Nanobody substitutions against phosphinothricin acetyltransferase

The target, phosphinothricin acetyltransferase from Actinomycetes: MNIRPATTDDAAACARIYAPYVTDTLVSFETEPPTAEEMASRIESSLAEHAWLVLETECETGPEVVGYAYATQHRTRAAYRWACDVSIYLDQERRGKGAGKALYAALFPILKERGYRRALAGIALPNEASIGIHRSFGFTDVGTYKNIGWKFDAWHDVAWMQLDL

The starting nanobody: EVQLLESGGGEVQPGGSLRLSCAASGFTFEDQFNSWYRQAPGKQREWVSTILPFNVTFYAESVKGRFTISRDNAKNTLYLQMSSLRAEDTAVYYCATANPGNFNLFNPEYLYWGQGTLVTVKP

Predicted complex (target, then binder):
């Protein structure tokens, strides 16, 4: 298991990991999976002011990216400068063994060193696994947006949690 | 500069317990990846355990259930509580530290290593 900063060369792997969450789940509220080129742009933007980490595991063909975690801008108005949104995605075939916990455990100190004071997570409901993981890091509940997202011909709630860095 | 000082090694009977300590200066353990490794005579150095920020822990299969890694952030000290010791646990034990965003379990580039403390479990 290896955790390292992403480069734009990781974009194809990140797009591959993310696509089923977009097409098949409520975990992402996007409806069209991004291309590798679009993902490369997202990685580059996050690295500039935040952080993007990949998790590698050893496979028959060498190291393979099997998960990632990253931060982005929370909101555009200047007073939000030291808050960020965080997200984590794991290859659906490779979940378990504390991979998500390891990615977050690495991400938060990096954000803290870059001056961020608050990390926020938006969690489409239901998702008790994600809520449990975030609570284990000390996230606390902020509130729940009711019927805020439309996907799969239904309205969905989003719970917001935050962590002091 | 950065220093890692291990202590707590010694001789123990099979089934006994020891607690290893690693005191750090020049940096803070809390935000780092911290590991214990060991090297038996004539063998390659092997990974024992790692603790990440937020007390996320990992163990080698050979020590699971017998060893506990922990950290006291106020004292800036890493610990390895060893119990149910066996002859095959005899080794020099090292602590090591890496930055979170540059940790590689398969090809470690730890920034700092201690000098080691010997643990001997009598046959």
């Amino acid at each position: 298991m290896n955790i390292r900063p992403a480069t734009t060369d990781d974009a194809a792997a990140c797009a591959r990991i993310y696509a089923p969450y977009v097409t098949d789940t409520l975990v992402s509220f996007e409806t069209e999976p991004p291309t590798a080129e679009e993902m490369a742009s997202r990685i580059e933007s996050s690295l500039a002011e935040h952080a993007w980490l990949v998790l590698e595991t050893e496979c028959e063909t060498g190291p393979e990216v099997v998960g990632y975690a990253y931060a982005t801008q929370h909101r555009t108005r200047a007073a939000y400068r030291w808050a960020c949104d965080v997200s984590i995605y794991l290859d659906q075939e490779r979940r378990g063994k504390g991979a998500g916990k390891a990615l977050y455990a690495a991400l938060f100190p990096i954000l803290k060193e870059r001056g961020y004071r608050r990390a926020l997570a938006g969690i489409a409901l239901p998702n008790e696994a994600s809520i449990g993981i975030h609570r284990s890091f000390g996230f606390t509940d902020v509130g729940t947006y009711k019927n805020i997202g439309w996907k799969f011909d239904a309205w969905h709630d989003v719970a917001w949690m935050q962590l002091d860095l | 500069e950065v220093q890692l000082l291990e202590s707590g090694g010694g001789e123990v009977q099979p089934g006994g317990s020891l607690r290893l300590s690693c005191a750090a200066s020049g940096f803070t353990f809390e935000d780092q990846f911290n590991s214990w490794y060991r090297q038996a005579p004539g063998k390659q150095r092997e990974w024992v355990s790692t603790i990440l920020p937020f007390n996320v822990t990992f163990y080698a299969e050979s020590v699971k259930g017998r060893f506990t890694i922990s950290r006291d952030n106020a004292k800036n000290t890493l610990y390895l509580q060893m119990s149910s010791l066996r002859a095959e646990d005899t080794a020099v034990y090292y602590c090591a530290t890496a930055n979170p965003g540059n940790f590689n379990l398969f090809n470690p580039e730890y920034l700092y290593w201690g000098q080691g403390t010997l643990v001997t479990v009598k046959p």

The site combines a helical face of the target with its N-terminal strand. The binder's CDR2 loop lies against target Lys101, Ala102, Ala105, Phe108, Pro109 and Phe137, while CDR3 makes backbone hydrogen bonds with target Met1 and Ile3. Numbering is sequential along each chain, not by an antibody scheme.

Each round makes substitutions in the incumbent, the best binder so far. All structures and outcomes are computed, and none is measured.

Q: Round 1 makes Val56→Gln, Gly101→Trp and Asn104→Thr. Val56 rests on target Lys101 and Ala105, Gly101 grazes target Ile3, Arg4, Pro5, Leu53 and Ile110, and Asn104 hydrogen-bonds to target Asn2. Does this favour or disfavour binding?

A: It is predicted to disfavour binding strongly. No reliable pose emerges. Tryptophan may crowd the glycine's surroundings, but the three effects cannot be separated.

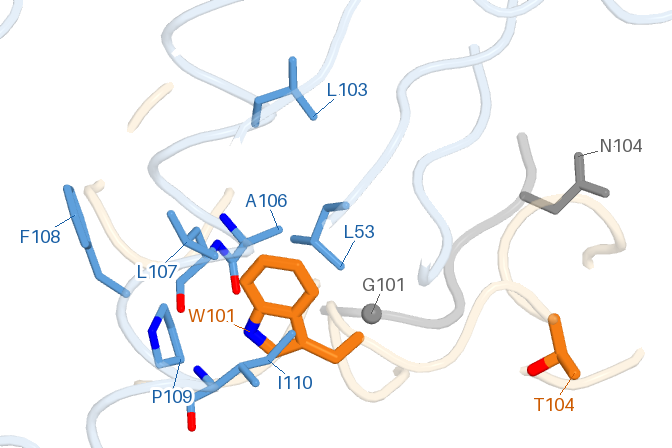
Gly101→Trp and Asn104→Thr overlaid on the earlier pose, with old side chains gray, new ones orange and target residues, including Leu53 and Ile110, blue. Throughout, dashed lines are the polar contacts of just the one model drawn; the text counts only contacts that most of the models share.

Q: Round 2 makes Asp31→Leu in CDR1, where the aspartate brushes target Pro109 and Lys112. Is it expected to enhance or reduce affinity?

A: It is expected to reduce it. The binder's placement becomes uncertain, perhaps because a negative charge near the lysine is lost.

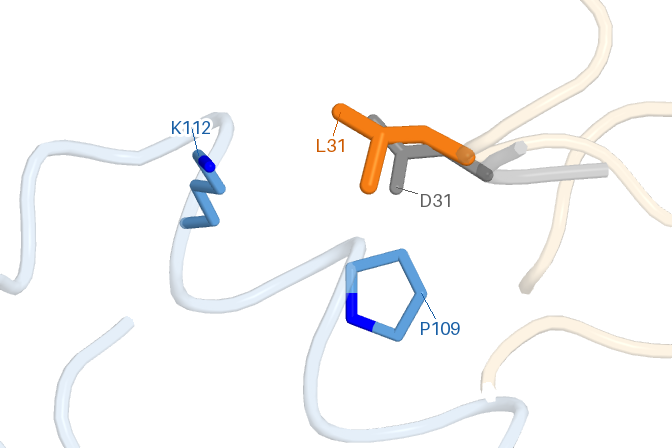
Asp31→Leu beside target Pro109 and Lys112.

Q: Round 3 makes Leu52→Phe, Phe103→Trp and Phe106→Tyr. Leu52 covers target Ala102 and Ala105, Phe103 pairs its backbone with target Ile3, and Phe106 meets target Met1 and Glu58. Does the binder attach better?

A: No, it is predicted to attach far less well, with no dependable pose. All three side chains grow, which may overfill a close fit.

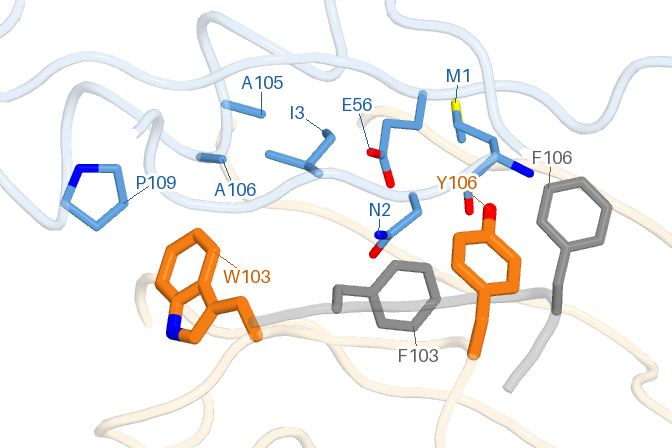
Phe103→Trp and Phe106→Tyr overlaid on the earlier pose, with target Met1, Asn2 and Ile3.

Q: Round 4 makes Phe54→Ile, Asn104→His and Leu105→Ile. Phe54 lies against target Phe108 and Phe137, Asn104 contacts target Asn2, and Leu105 shares a backbone hydrogen bond with target Met1. Gain, loss or no change?

A: A large predicted loss, leaving the pose unresolved. Removing a ring from the aromatic cluster is one possible cause.

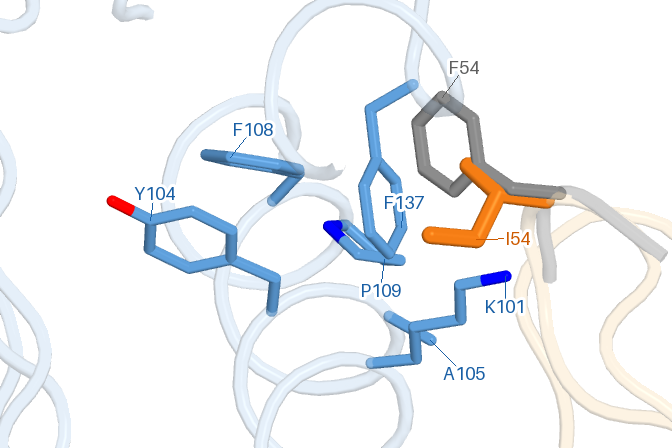
Phe54→Ile overlaid on the earlier pose, with target Phe108 and Phe137.

Q: Round 5 makes Asp31→Phe, Leu52→Arg and Asn104→Leu. The old residues sit, respectively, near target Lys112, on target Ala102 and Ala105, and against target Asn2. Is binding favoured or disfavoured?

A: Strongly disfavoured in the prediction, which finds no convincing placement. A charged arginine may suit the alanine surface poorly, and losing the aspartate may add to the cost.

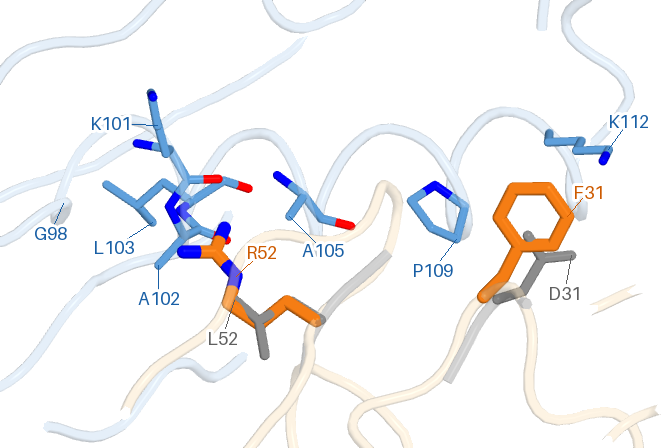
Asp31→Phe and Leu52→Arg overlaid on the earlier pose, with target Ala102, Ala105 and Lys112.

Q: Round 6 makes Phe54→Tyr, changing the ring that meets target Phe108 and Phe137. Should we expect enhanced or reduced affinity?

A: Enhanced affinity is expected, and this becomes the incumbent. Tyrosine keeps both aromatic contacts. Its hydroxyl may suit the edge of the patch, but it shows no new contact that explains the gain.

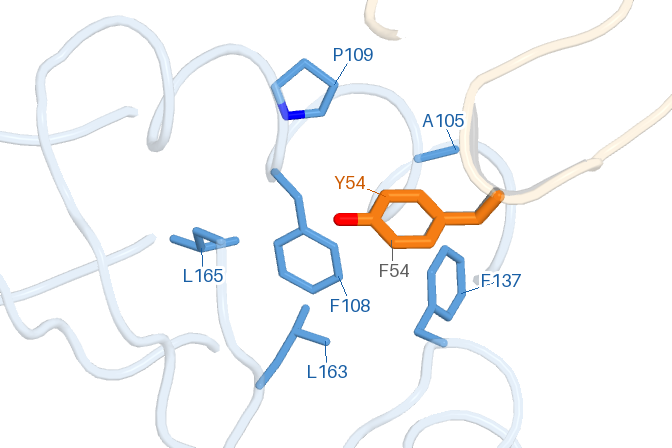
Phe54→Tyr with target Phe108, Phe137, Leu163 and Leu165.

Q: Round 7 makes Asp31→Ser, Pro53→Leu and Gly101→Phe. Asp31 now forms a salt bridge with target Lys112 and, like Pro53, leans on target Pro109. Gly101 skims target Leu53 and Ile110. Does attachment improve?

A: No, modelled attachment is much poorer, and the pose is uncertain. The lost charge pair and the added bulk could each contribute.

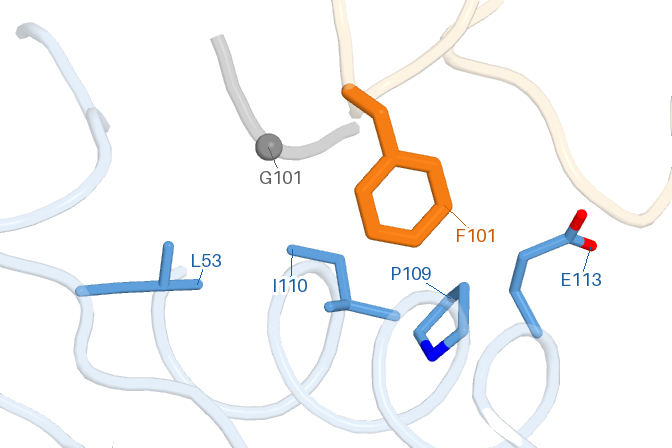
Gly101→Phe overlaid on the earlier pose, with target Leu53, Pro109 and Ile110.

Q: Round 8 makes Thr57→Ile, Gly101→Leu and Leu105→Phe. Thr57 has no lasting target contact, Gly101 grazes target Pro5 and Ile110, and Leu105 both touches and hydrogen-bonds to target Met1. Gain, loss or neither?

A: A predicted loss. Leu101 reaches target Pro5 and Ile110, Phe105 keeps target Met1 and adds target Ala102, and Ile57 stays clear. However, binder Phe58 loses that alanine, so the new contacts may come at the expense of the existing fit.

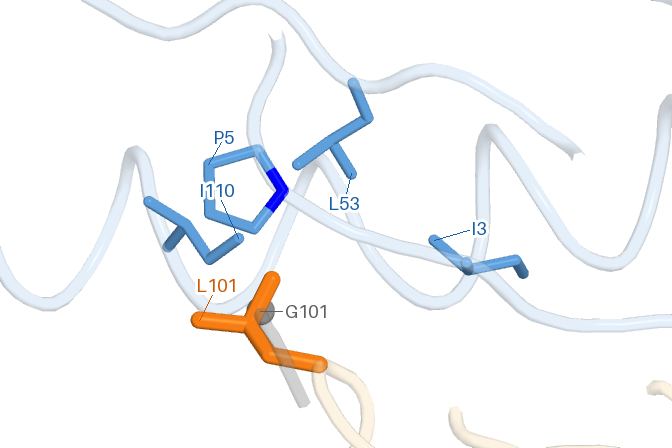
Gly101→Leu among target Ile3, Pro5, Leu53 and Ile110.

Q: Round 9 makes Phe58→Ser, Gly101→Glu and Phe103→Tyr. Phe58 covers target Met1 and Ala102, Gly101 lies near target Ile110, and Phe103 bonds to the backbone of target Ile3. Does this favour binding?

A: It is predicted to disfavour binding heavily, with no trustworthy pose. Serine probably gives up hydrophobic packing, while glutamate brings charge into largely nonpolar surroundings.

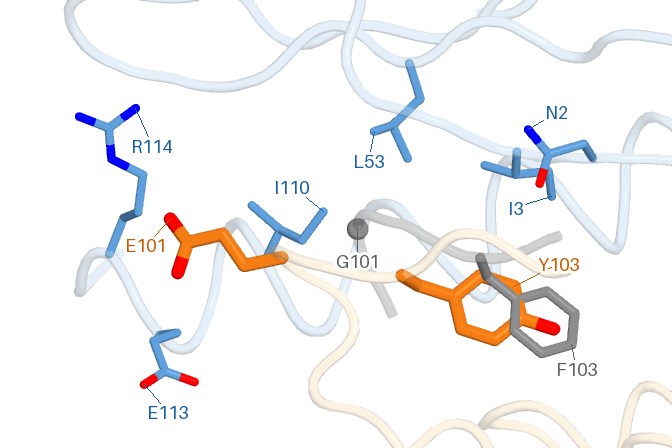
Gly101→Glu and Phe103→Tyr with target Asn2, Ile3, Leu53 and Ile110.

Q: Round 10 makes Pro53→Tyr, Gly101→Leu and Phe103→Tyr. Pro53 rests on target Pro109, Gly101 brushes target Ile110, and Phe103 pairs with target Ile3. Is this affinity-enhancing or affinity-reducing?

A: It is expected to be sharply reducing, and the binder cannot be placed reliably. Replacing proline and glycine may reshape both loops.

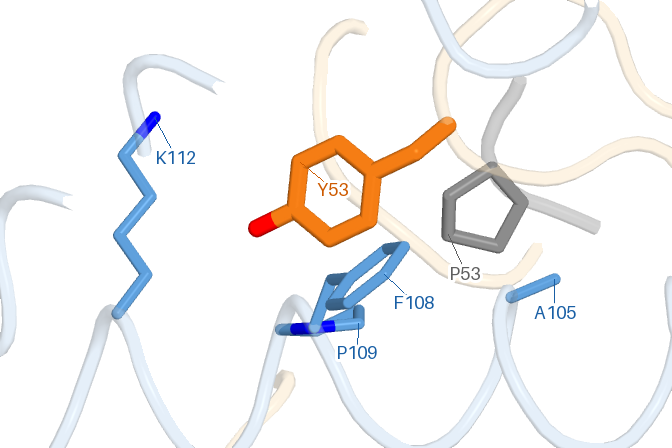
Pro53→Tyr with target Ala105, Phe108, Pro109 and Lys112.

Q: Round 11 makes Gln32→Arg, Thr57→Ile and Leu105→Ile. Gln32 and Thr57 lack consistent target contacts, while Leu105 holds target Met1 by packing and a backbone hydrogen bond. Does the binder attach better than before?

A: Yes, it is predicted to attach better, and all three substitutions join the incumbent. Arg32 and Ile57 still have no regular partner, Ile105 only grazes target Met1, and binder Val56 regains contact with target Ala105. These contacts do not clearly explain the improvement.

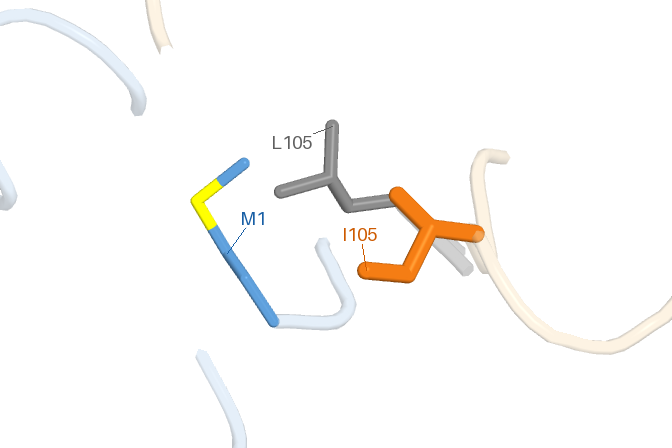
Leu105→Ile beside target Met1.

Q: Round 12 makes Gly101→Glu, Phe106→Tyr and Tyr110→Gly. Gly101 skims target Leu53, Ala106 and Ile110, while neither aromatic residue steadily touches the target in this incumbent. Gain, loss or no change?

A: A large computed loss, without a credible pose. Burying glutamate may be costly, and removing the tyrosine ring may loosen CDR3.

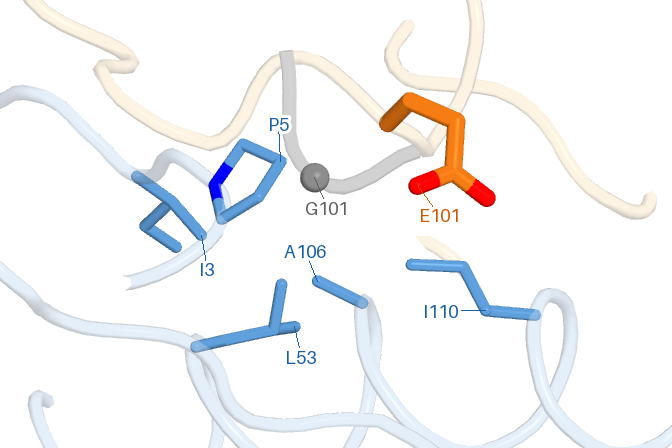
Gly101→Glu overlaid on the earlier pose, with target Leu53, Ala106 and Ile110.

Q: Round 13 makes Phe29→Leu, Asn99→Ser and Phe106→Tyr. None of the old residues keeps a regular target contact. Is binding favoured or disfavoured?

A: Predicted binding is favoured, and all three are carried forward. Tyr106 settles against target Glu58, and binder Phe103 gains packing with target Met1. A hydroxyl may suit the acidic neighbour, but its effect is not isolated, and the same substitution belongs to the losing sets in rounds 3 and 12.

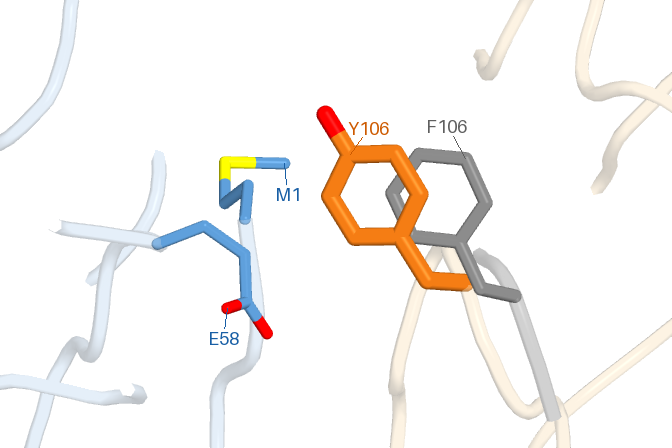
Phe106→Tyr with target Met1 and Glu58.

Q: Round 14 makes Gly101→Leu. The glycine lightly contacts target Ile3, Arg4, Pro5, Leu53, Ala106 and Ile110. Is affinity expected to rise or fall?

A: It is expected to fall steeply. Leucine meets target Ile110, but binder Phe33 loses target Ile3, Phe103 loses target Met1, and Ile105 loses the backbone hydrogen bond to that methionine, present again in the incumbent. The added side chain seems to lever the binder off the N-terminal strand.

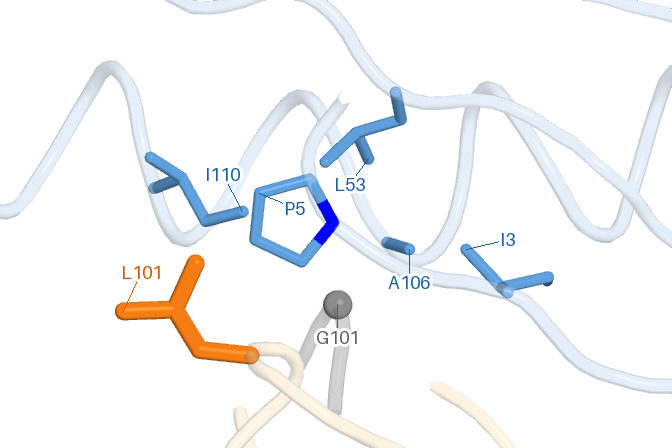
Gly101→Leu with target Ile3, Pro5, Leu53, Ala106 and Ile110.

Q: Round 15 makes Tyr54→Asn, Val56→Thr and Gly101→Tyr. Tyr54 meets target Phe108 and Phe137, Val56 touches target Lys101, Ala105 and Phe137, and Gly101 grazes target Ile110. Does the binder attach better?

A: No, it is predicted to attach far less well, with no settled pose. Two hydrophobic contacts turn more polar and the glycine gains a ring, any of which could hurt.

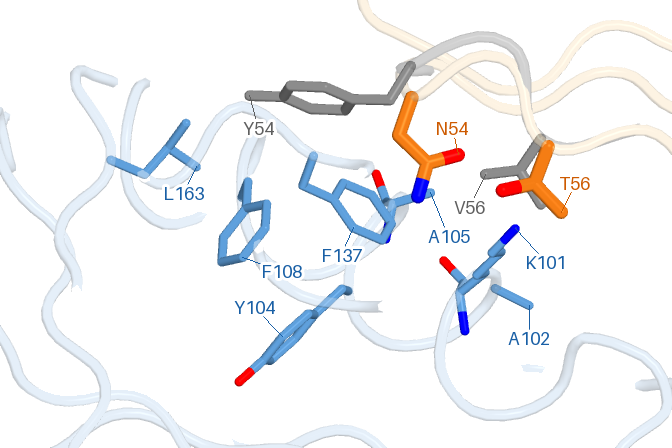
Tyr54→Asn and Val56→Thr overlaid on the earlier pose, with target Lys101, Ala105, Phe108 and Phe137.

The best design comes from round 13 and is predicted to bind far better than the start. It carries Phe29→Leu, Gln32→Arg, Phe54→Tyr, Thr57→Ile, Asn99→Ser, Leu105→Ile and Phe106→Tyr.

Its sequence: EVQLLESGGGEVQPGGSLRLSCAASGFTLEDRFNSWYRQAPGKQREWVSTILPYNVIFYAESVKGRFTISRDNAKNTLYLQMSSLRAEDTAVYYCATASPGNFNIYNPEYLYWGQGTLVTVKP

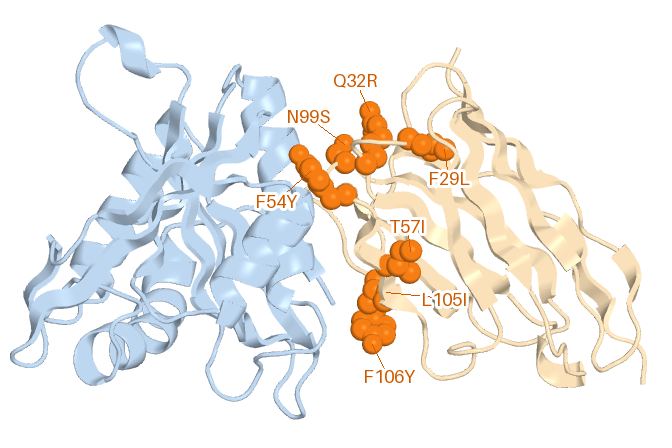
The whole final complex, with the target pale blue, the binder pale orange and side chains that differ from the start as orange spheres.

On the target's helical face, the predictions favour closely fitted hydrophobic side chains. Binder Phe33, Leu52, Pro53, Val56, Phe58 and Pro100 cover the surface around target Ala102, Ala105, Ala106 and Pro109. Binder position 54 does best with an aromatic ring against target Phe108 and Phe137, and tyrosine there is the only gain traced to a single substitution. Aspartate is favoured at binder position 31, near target Lys112.

Along the N-terminal strand, they favour backbone pairing: binder Asn102 and Phe103 with target Ile3, and binder Ile105 with target Met1. Nearby, binder Asn104 rests on target Asn2 and binder Tyr106 on target Glu58.

The predictions argue most clearly against a larger residue at binder position 101, where every variant that replaces glycine loses and leucine alone is enough to do harm. They also discourage removing the charge at binder position 31 and, from combined substitutions only, adding bulk at 52 or 53 or putting small polar residues at 54, 56 or 58. An extra contact appears to be worth little here if it disturbs the existing fit.